The target is the EKC/KEOPS complex subunit Tprkb-like protein from Asteroidea.

Target sequence: MLTPDFAVKFQLELFPETEVCIALFKDVKNVDEIKNIIMAGEIDAALLSPKMIIDPFQVLIAANKTLHVKKHGLKMQTRNINSEVLFNLSPTNNISASFKRFGLTQEDTGLLAVTLDDASLDKMLAVESSVDGCAVSLDDLASFTDESLIKQVYKIQEEELRVCSVLDAVVSRMSGKEML

Starting minibinder: GEEERLELIKNLTKFRRKFGMYVYSGDKDTLRDLLEDFKKLKEKAKGSEFEEEFNKLVEYAEKRLAE

Predicted starting complex, target first:
């Protein structure tokens, strides 16, 4: 049962006691301010460009890998668990490109917020308080998704989509970067 | 033919997706089952444009299971 109406809690298959919360915001007016607040450490969340997300499952796969690395004392590639989520969404091992492609940009008017280990929703409520925009249902994610951009960034070939979904191909490429 | 080629593409995508989902689970039995099924498909990929990619995925998966 969710306390606020705007956030959806997900249990990770591999970390069932850990709740990942996801919320979608539209008409966001203050991206520059939000990025400064995150850089100042005042918000504990991963903030994503929703154009790059086809399905919440994509986020859950990245979060799952992030928490595995942390739980087993493995070295993260980035400075914190939130930035590691952005890295683990990426099909490449280029950290700078991961932030550029999956993080909020000046052109974004939508914002997909992800909080890790947030059973109390304290982290997500802090996000909501800082966002000058409107929380909307995750069912609205498809209206932000830029499938053409996703295919370009993940290098998905059209012939593959004859036999697999876009989501399957995306998850395949997120996994495949360790196999490079 | 085209149908055989698309089947290889489908199975490469499926394996990368499923192995990647479970590689950090600690459930080595599931991973071994996935790898065993994939090795059967590798034999079908011999001589195809995908042979090297199948070989690399098997090597990666065997390395991860040995850890």
């Amino acid at each position: 049962m969710l306390t606020p109406d705007f956030a959806v809690k997900f249990q990770l298959e591999l970390f069932p006691e850990t709740e990942v919360c996801i919320a979608l915001f539209k008409d966001v007016k203050n991206v520059d301010e939000i990025k400064n607040i995150i850089m100042a450490g005042e918000i504990d969340a991963a903030l994503l460009s929703p154009k790059m997300i086809i399905d919440p499952f994509q986020v859950l796969i990245a979060a799952n890998k992030t928490l595995h690395v942390k739980k087993h004392g493995l070295k993260m590639q980035t400075r914190n668990i939130n930035s590691e989520v952005l890295f683990n969404l990426s099909p490449t091992n280029n950290i700078s490109a991961s932030f550029k492609r999956f993080g909020l940009t000046q052109e974004d008017t939508g914002l997909l917020a992800v909080t890790l280990d947030d059973a109390s929703l304290d982290k997500m409520l802090a996000v909501e308080s800082s966002v000058d925009g409107c929380a909307v249902s995750l069912d609205d994610l498809a209206s932000f998704t830029d499938e053409s951009l996703i295919k370009q960034v993940y290098k998905i070939q059209e012939e593959e989509l004859r036999v697999c979904s876009v989501l399957d191909a995306v998850v395949s490429r997120m996994s495949g970067k360790e196999m490079l | 033919g085209e149908e055989e080629r698309l089947e290889l593409i489908k199975n490469l995508t499926k394996f990368r997706r499923k192995f990647g989902m479970y590689v950090y689970s600690g459930d080595k039995d599931t991973l071994r089952d996935l790898l065993e099924d994939f090795k059967k498909l590798k034999e079908k990929a011999k001589g195809s444009e995908f042979e090297e990619e199948f070989n690399k995925l098997v090597e990666y998966a065997e390395k991860r299971l040995a850890e």

All structures and binding outcomes here were predicted by computation; none was measured.

## Variant 1: R17→V

In the binder's first helix, R17 lay against target D168 and V171 and formed a salt bridge with D168. Valine was strongly favored by the calculation, and this variant became the reference, the design on which further mutations were made. V17 gave up the salt bridge but kept both packing partners and added target S172, suggesting that a compact nonpolar side chain fits here better than a long charged one.

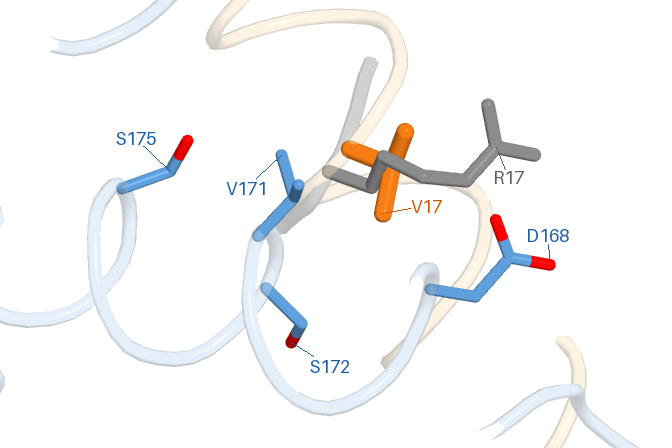
R17→V, with the old side chain in gray, the new one in orange, and target D168, V171, S172 and S175 in blue. Only one of the repeated predictions is pictured each time, with dashes for its possible hydrogen bonds; a bond that most other predictions lack is treated as absent in the text.

## Variant 2: Y24→F

Binder loop residue Y24 rested on target K65 and H68 and hydrogen-bonded to E178. Phenylalanine left the prediction essentially unchanged, and tyrosine stayed. F24 kept the packing and made a backbone hydrogen bond to H68, while the polar links from binder positions 24, 60 and 64 to E178 disappeared. The ring probably mattered more than the hydroxyl.

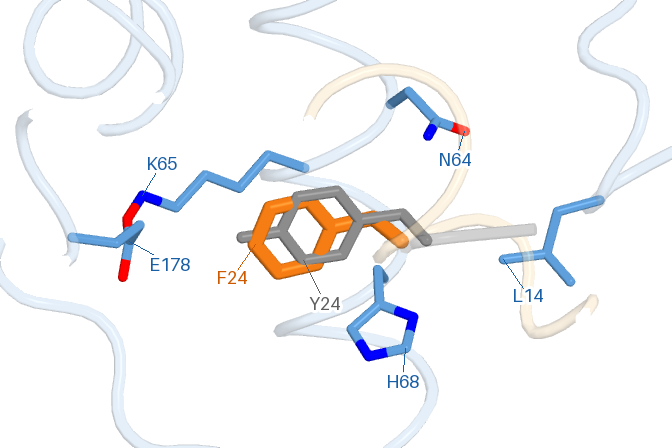
Y24→F beside target N64, K65, H68 and E178.

## Variant 3: R5→F and F19→V

In the first helix, R5 formed a salt bridge with target E159, and F19 grazed target M179. The pair brought a large predicted loss and was dropped. No reliable binding pose emerged. Removing a positive charge beside an acidic residue may have hurt, but the two mutations were not separated.

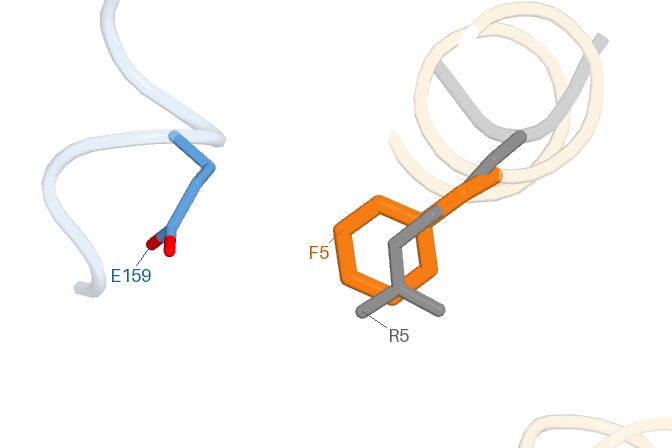
R5→F beside target E159.

## Variant 4: L6→I and V17→N

On the same helix, L6 touched target E159, while V17 sat against D168, V171 and S172. This variant badly underperformed in silico and was discarded. The binder could not be placed with confidence. A polar amide may suit the surface around V171 poorly, although the altered branching at position 6 could also have contributed.

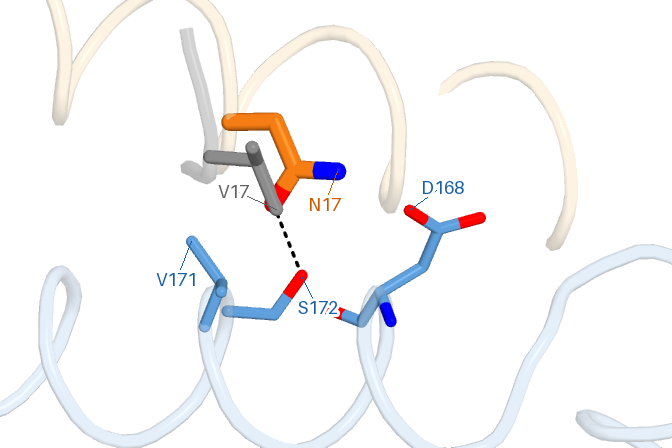
V17→N near target D168, V171 and S172.

## Variant 5: R64→Y

R64, in the binder's third helix, paired with target E178. The calculation strongly disfavored tyrosine, so arginine remained. There was no dependable pose to inspect. Losing the salt bridge seems an incomplete explanation, since variant 2 lost it without penalty; the bulky ring may itself have fitted poorly.

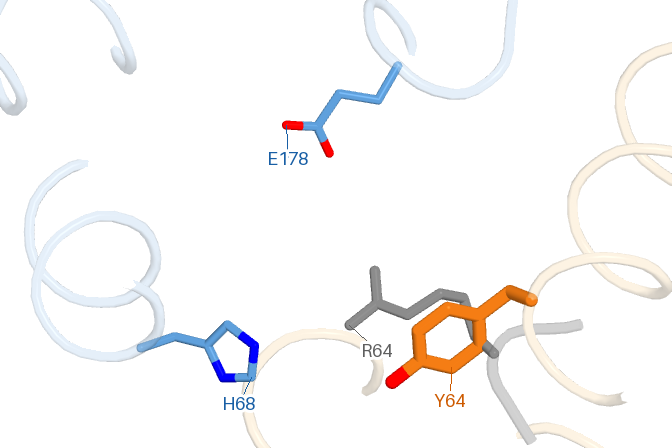
R64→Y with target H68 and E178.

## Variant 6: F19→V and G26→D

Binder F19 only brushed target M179, and G26, in the loop, had no consistent target partner. Together the mutations gave a predicted gain, and both entered the reference. D26 formed a salt bridge with target K71 and a hydrogen bond to H72, V19 settled against M179, and binder M21 reached target I61. The new charge pair is a plausible cause, though neither mutation was tested alone.

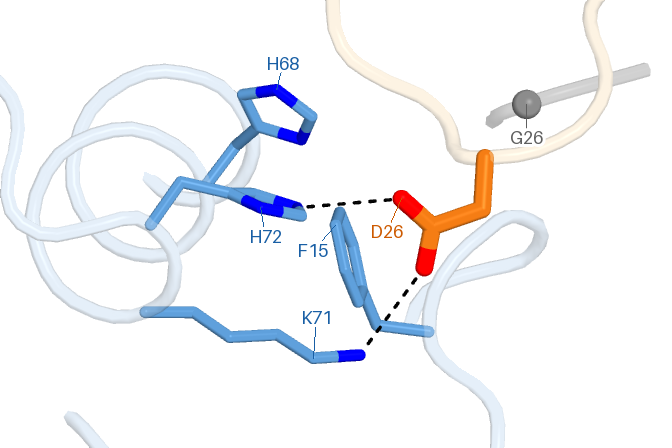
G26→D near target F15, H68, K71 and H72.

## Variant 7: D26→R

This mutation reversed the charge of the loop aspartate that engaged target K71 and H72. It underperformed the reference in silico and was not kept. R26 lost both interactions and merely skimmed target E17, while binder Y24 lost backbone hydrogen bonds to N64 and H68. A negative charge appears better suited to the neighborhood of K71.

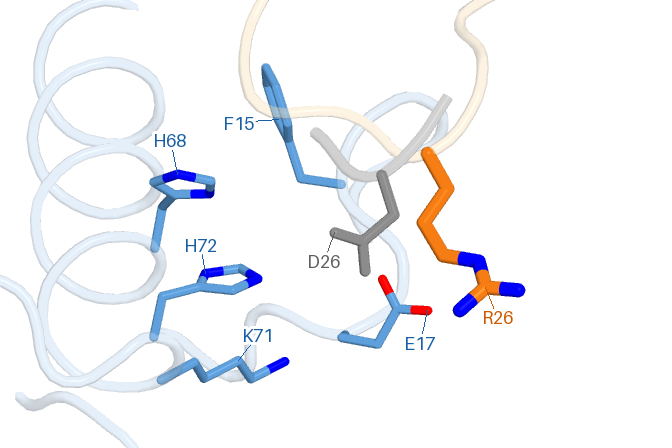
D26→R with target E17, H68, K71 and H72.

## Variant 8: T13→W

Midway along the first helix, T13 hydrogen-bonded to target E160 and nestled among E160, C164 and D168. A large predicted loss followed, and threonine was retained. The modelled complex was too uncertain to read contacts from. Tryptophan was probably too big for a site where threonine offered both a close fit and a hydroxyl.

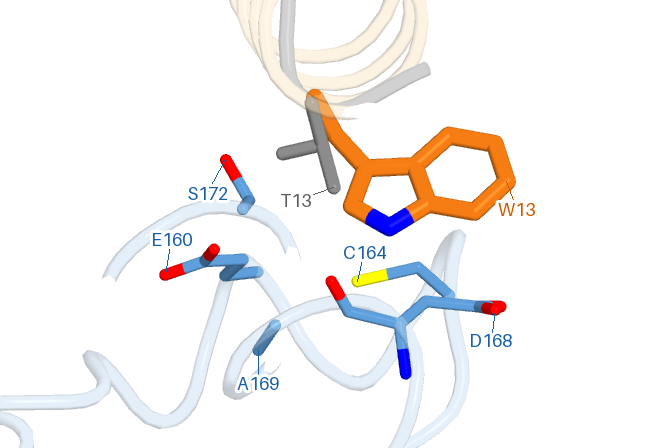
T13→W among target E160, C164, D168, A169 and S172.

## Variant 9: V19→F and A61→V

Binder V19 leaned on target M179, whereas A61, in the third helix, made no lasting target contact. The calculation favored the combination, which became the reference. The restored F19 now lay across target S175, E178 and M179, and binder V17 reached F57. V61 stayed off the interface. Because F19 had earlier only grazed the target, V61 may have helped position it through packing within the binder, but the credit cannot be divided.

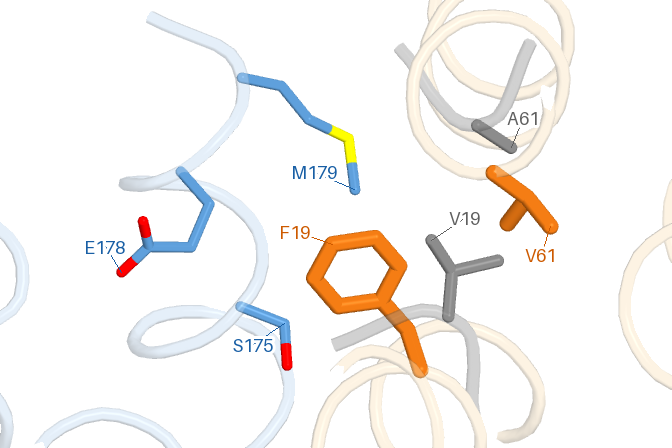
V19→F and A61→V, with target S175, E178 and M179.

## Variant 10: L6→R and M21→T

In the first helix, L6 contacted target V163, and M21 met F57 while making a backbone hydrogen bond to N64. The result was a predicted loss, leaving the reference in place. R6 hardly reached V163, T21 kept only the backbone bond, and binder E2 lost its salt bridge with target R162. Reduced hydrophobic packing at either mutated site could account for this.

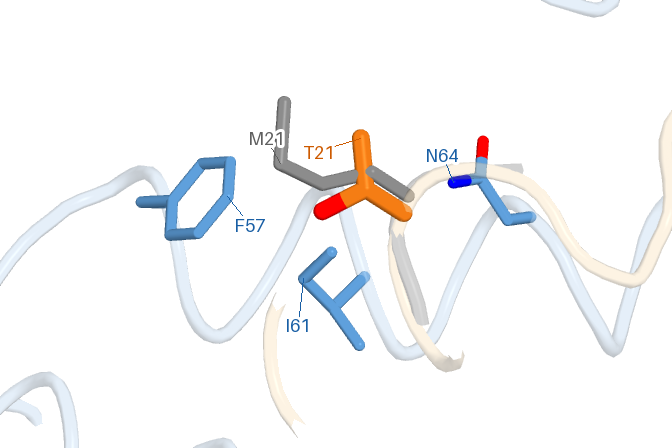
M21→T beside target F57, I61 and N64.

## Variant 11: M21→S and Y24→Q

Binder M21 lay against target F57, while Y24 covered N64, K65 and H68 and hydrogen-bonded to E178. Heavily disfavored by the calculation, the pair was set aside. S21 made only glancing contacts, and Q24 retained just K65 and H68. Exchanging two large side chains for smaller, more polar ones probably removed too much buried surface, though their shares are unknown.

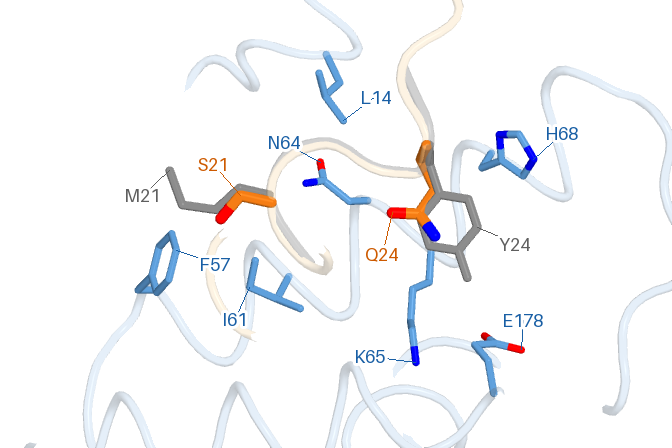
M21→S and Y24→Q with target F57, I61, N64, K65, H68 and E178.

## Variant 12: Y22→K and D26→Q

Y22, late in the first helix, lightly touched target E13 and L14, and D26 engaged K71 and H72. In silico the variant underperformed, so neither mutation carried forward. K22 gained a salt bridge with E13, but Q26 only brushed target F15 and H72. As in variant 7, removal of the aspartate is a likely cause, although K22 may share responsibility.

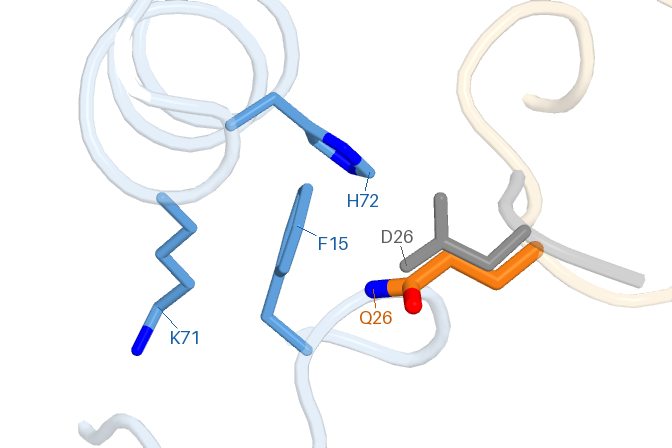
D26→Q near target F15, K71 and H72.

## Variant 13: G20→N

G20, in the first helix, made a backbone hydrogen bond to target N64. Asparagine was disfavored by the calculation, and glycine stayed. N20 contacted target I61, V171 and S175, hydrogen-bonding to S175 and the V171 backbone. However, binder R16, V17 and F19 lost contacts with S175, F57 and E178, respectively. The added side chain may have wedged its neighbors away from the target.

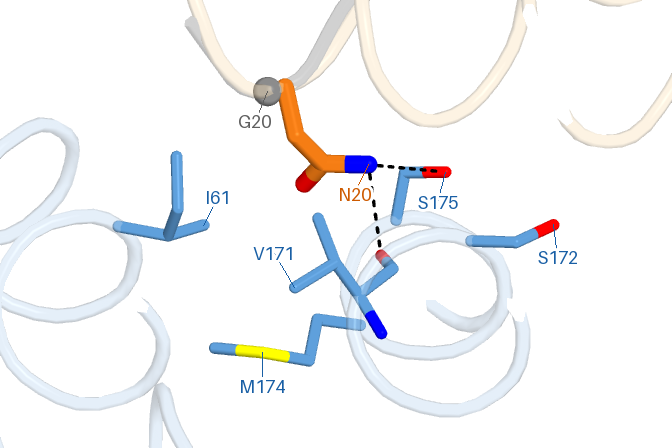
G20→N among target I61, V171, S172, M174 and S175.

## Variant 14: F15→A

F15 sat in the first helix without a regular target partner. The alanine variant outperformed the reference in silico and replaced it. A15 had no regular partner either, so direct contacts do not explain the result. Binder R5 and L6 gained packing against target E159, and T13 against S172, hinting that the helix settled differently without the bulky ring.

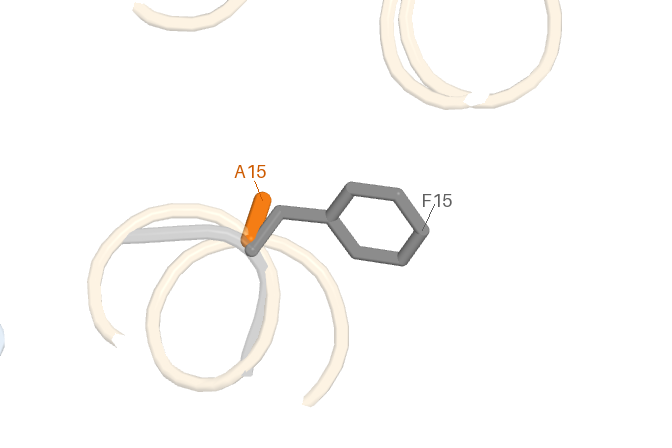
F15→A, with no target residue near enough to be drawn.

## Variant 15: V17→Y and S25→I

Binder V17 fitted against target F57, D168 and V171, and loop residue S25 scarcely met L14. These mutations produced a large predicted loss and were not adopted. Y17 kept the same partners and I25 rested against L14, but binder R5, L6 and T13 lost packing with E159, V163 and S172, respectively. Tyrosine's bulk may have displaced the helix, though an effect of I25 cannot be excluded.

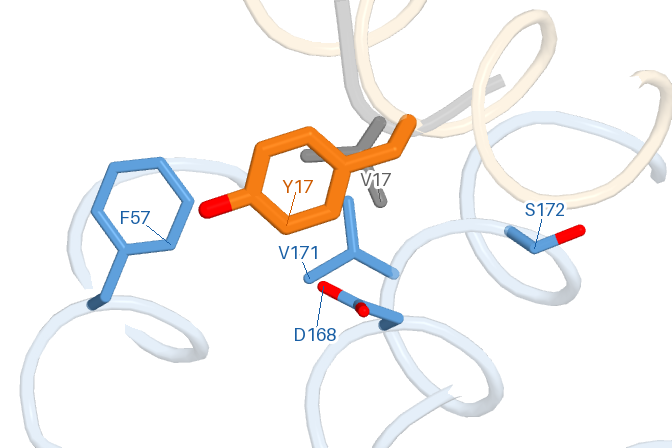
V17→Y beside target F57, D168, V171 and S172.

## What the predictions favor

Variant 14 was the best overall, a large predicted gain over the start. It carried F15→A, R17→V, G26→D and A61→V, with position 19 back at phenylalanine.

Final sequence: GEEERLELIKNLTKARVKFGMYVYSDDKDTLRDLLEDFKKLKEKAKGSEFEEEFNKLVEYVEKRLAE

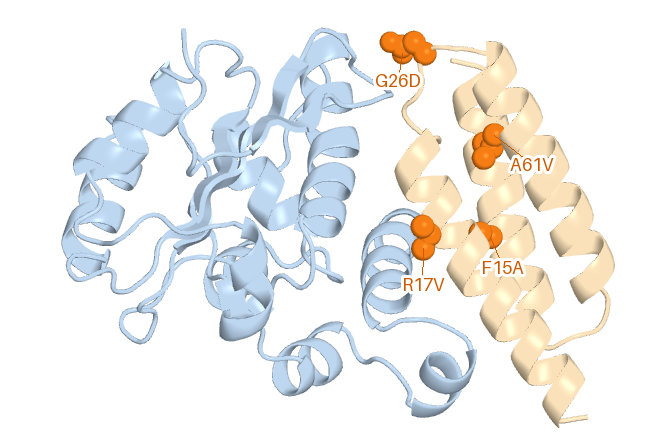
The final complex, with the target in pale blue, the binder in pale orange, and side chains that differ from the start as orange spheres.

In the models, the binder's first helix and the following loop carry most of the interface. The predictions favor a small hydrogen-bonding residue at 13 facing target E160, a compact nonpolar one at 17 against F57 and V171, and glycine at 20. In the loop, they favor an acidic residue at 26 for target K71 and H72, and accept either tyrosine or phenylalanine at 24 against K65 and H68.

Less directly, paired mutations support arginine at 5 near target E159, leucine at 6 on V163, methionine at 21 on F57, and phenylalanine at 19 on M179 when combined with valine at 61. Away from the final contacts, the calculation prefers alanine to phenylalanine at 15 and arginine to tyrosine at 64.

The predictions argue against bulky side chains at 13 or 17, added bulk at 20, a positive charge at 26, and probably small polar residues at 21, even when a mutation makes new contacts of its own.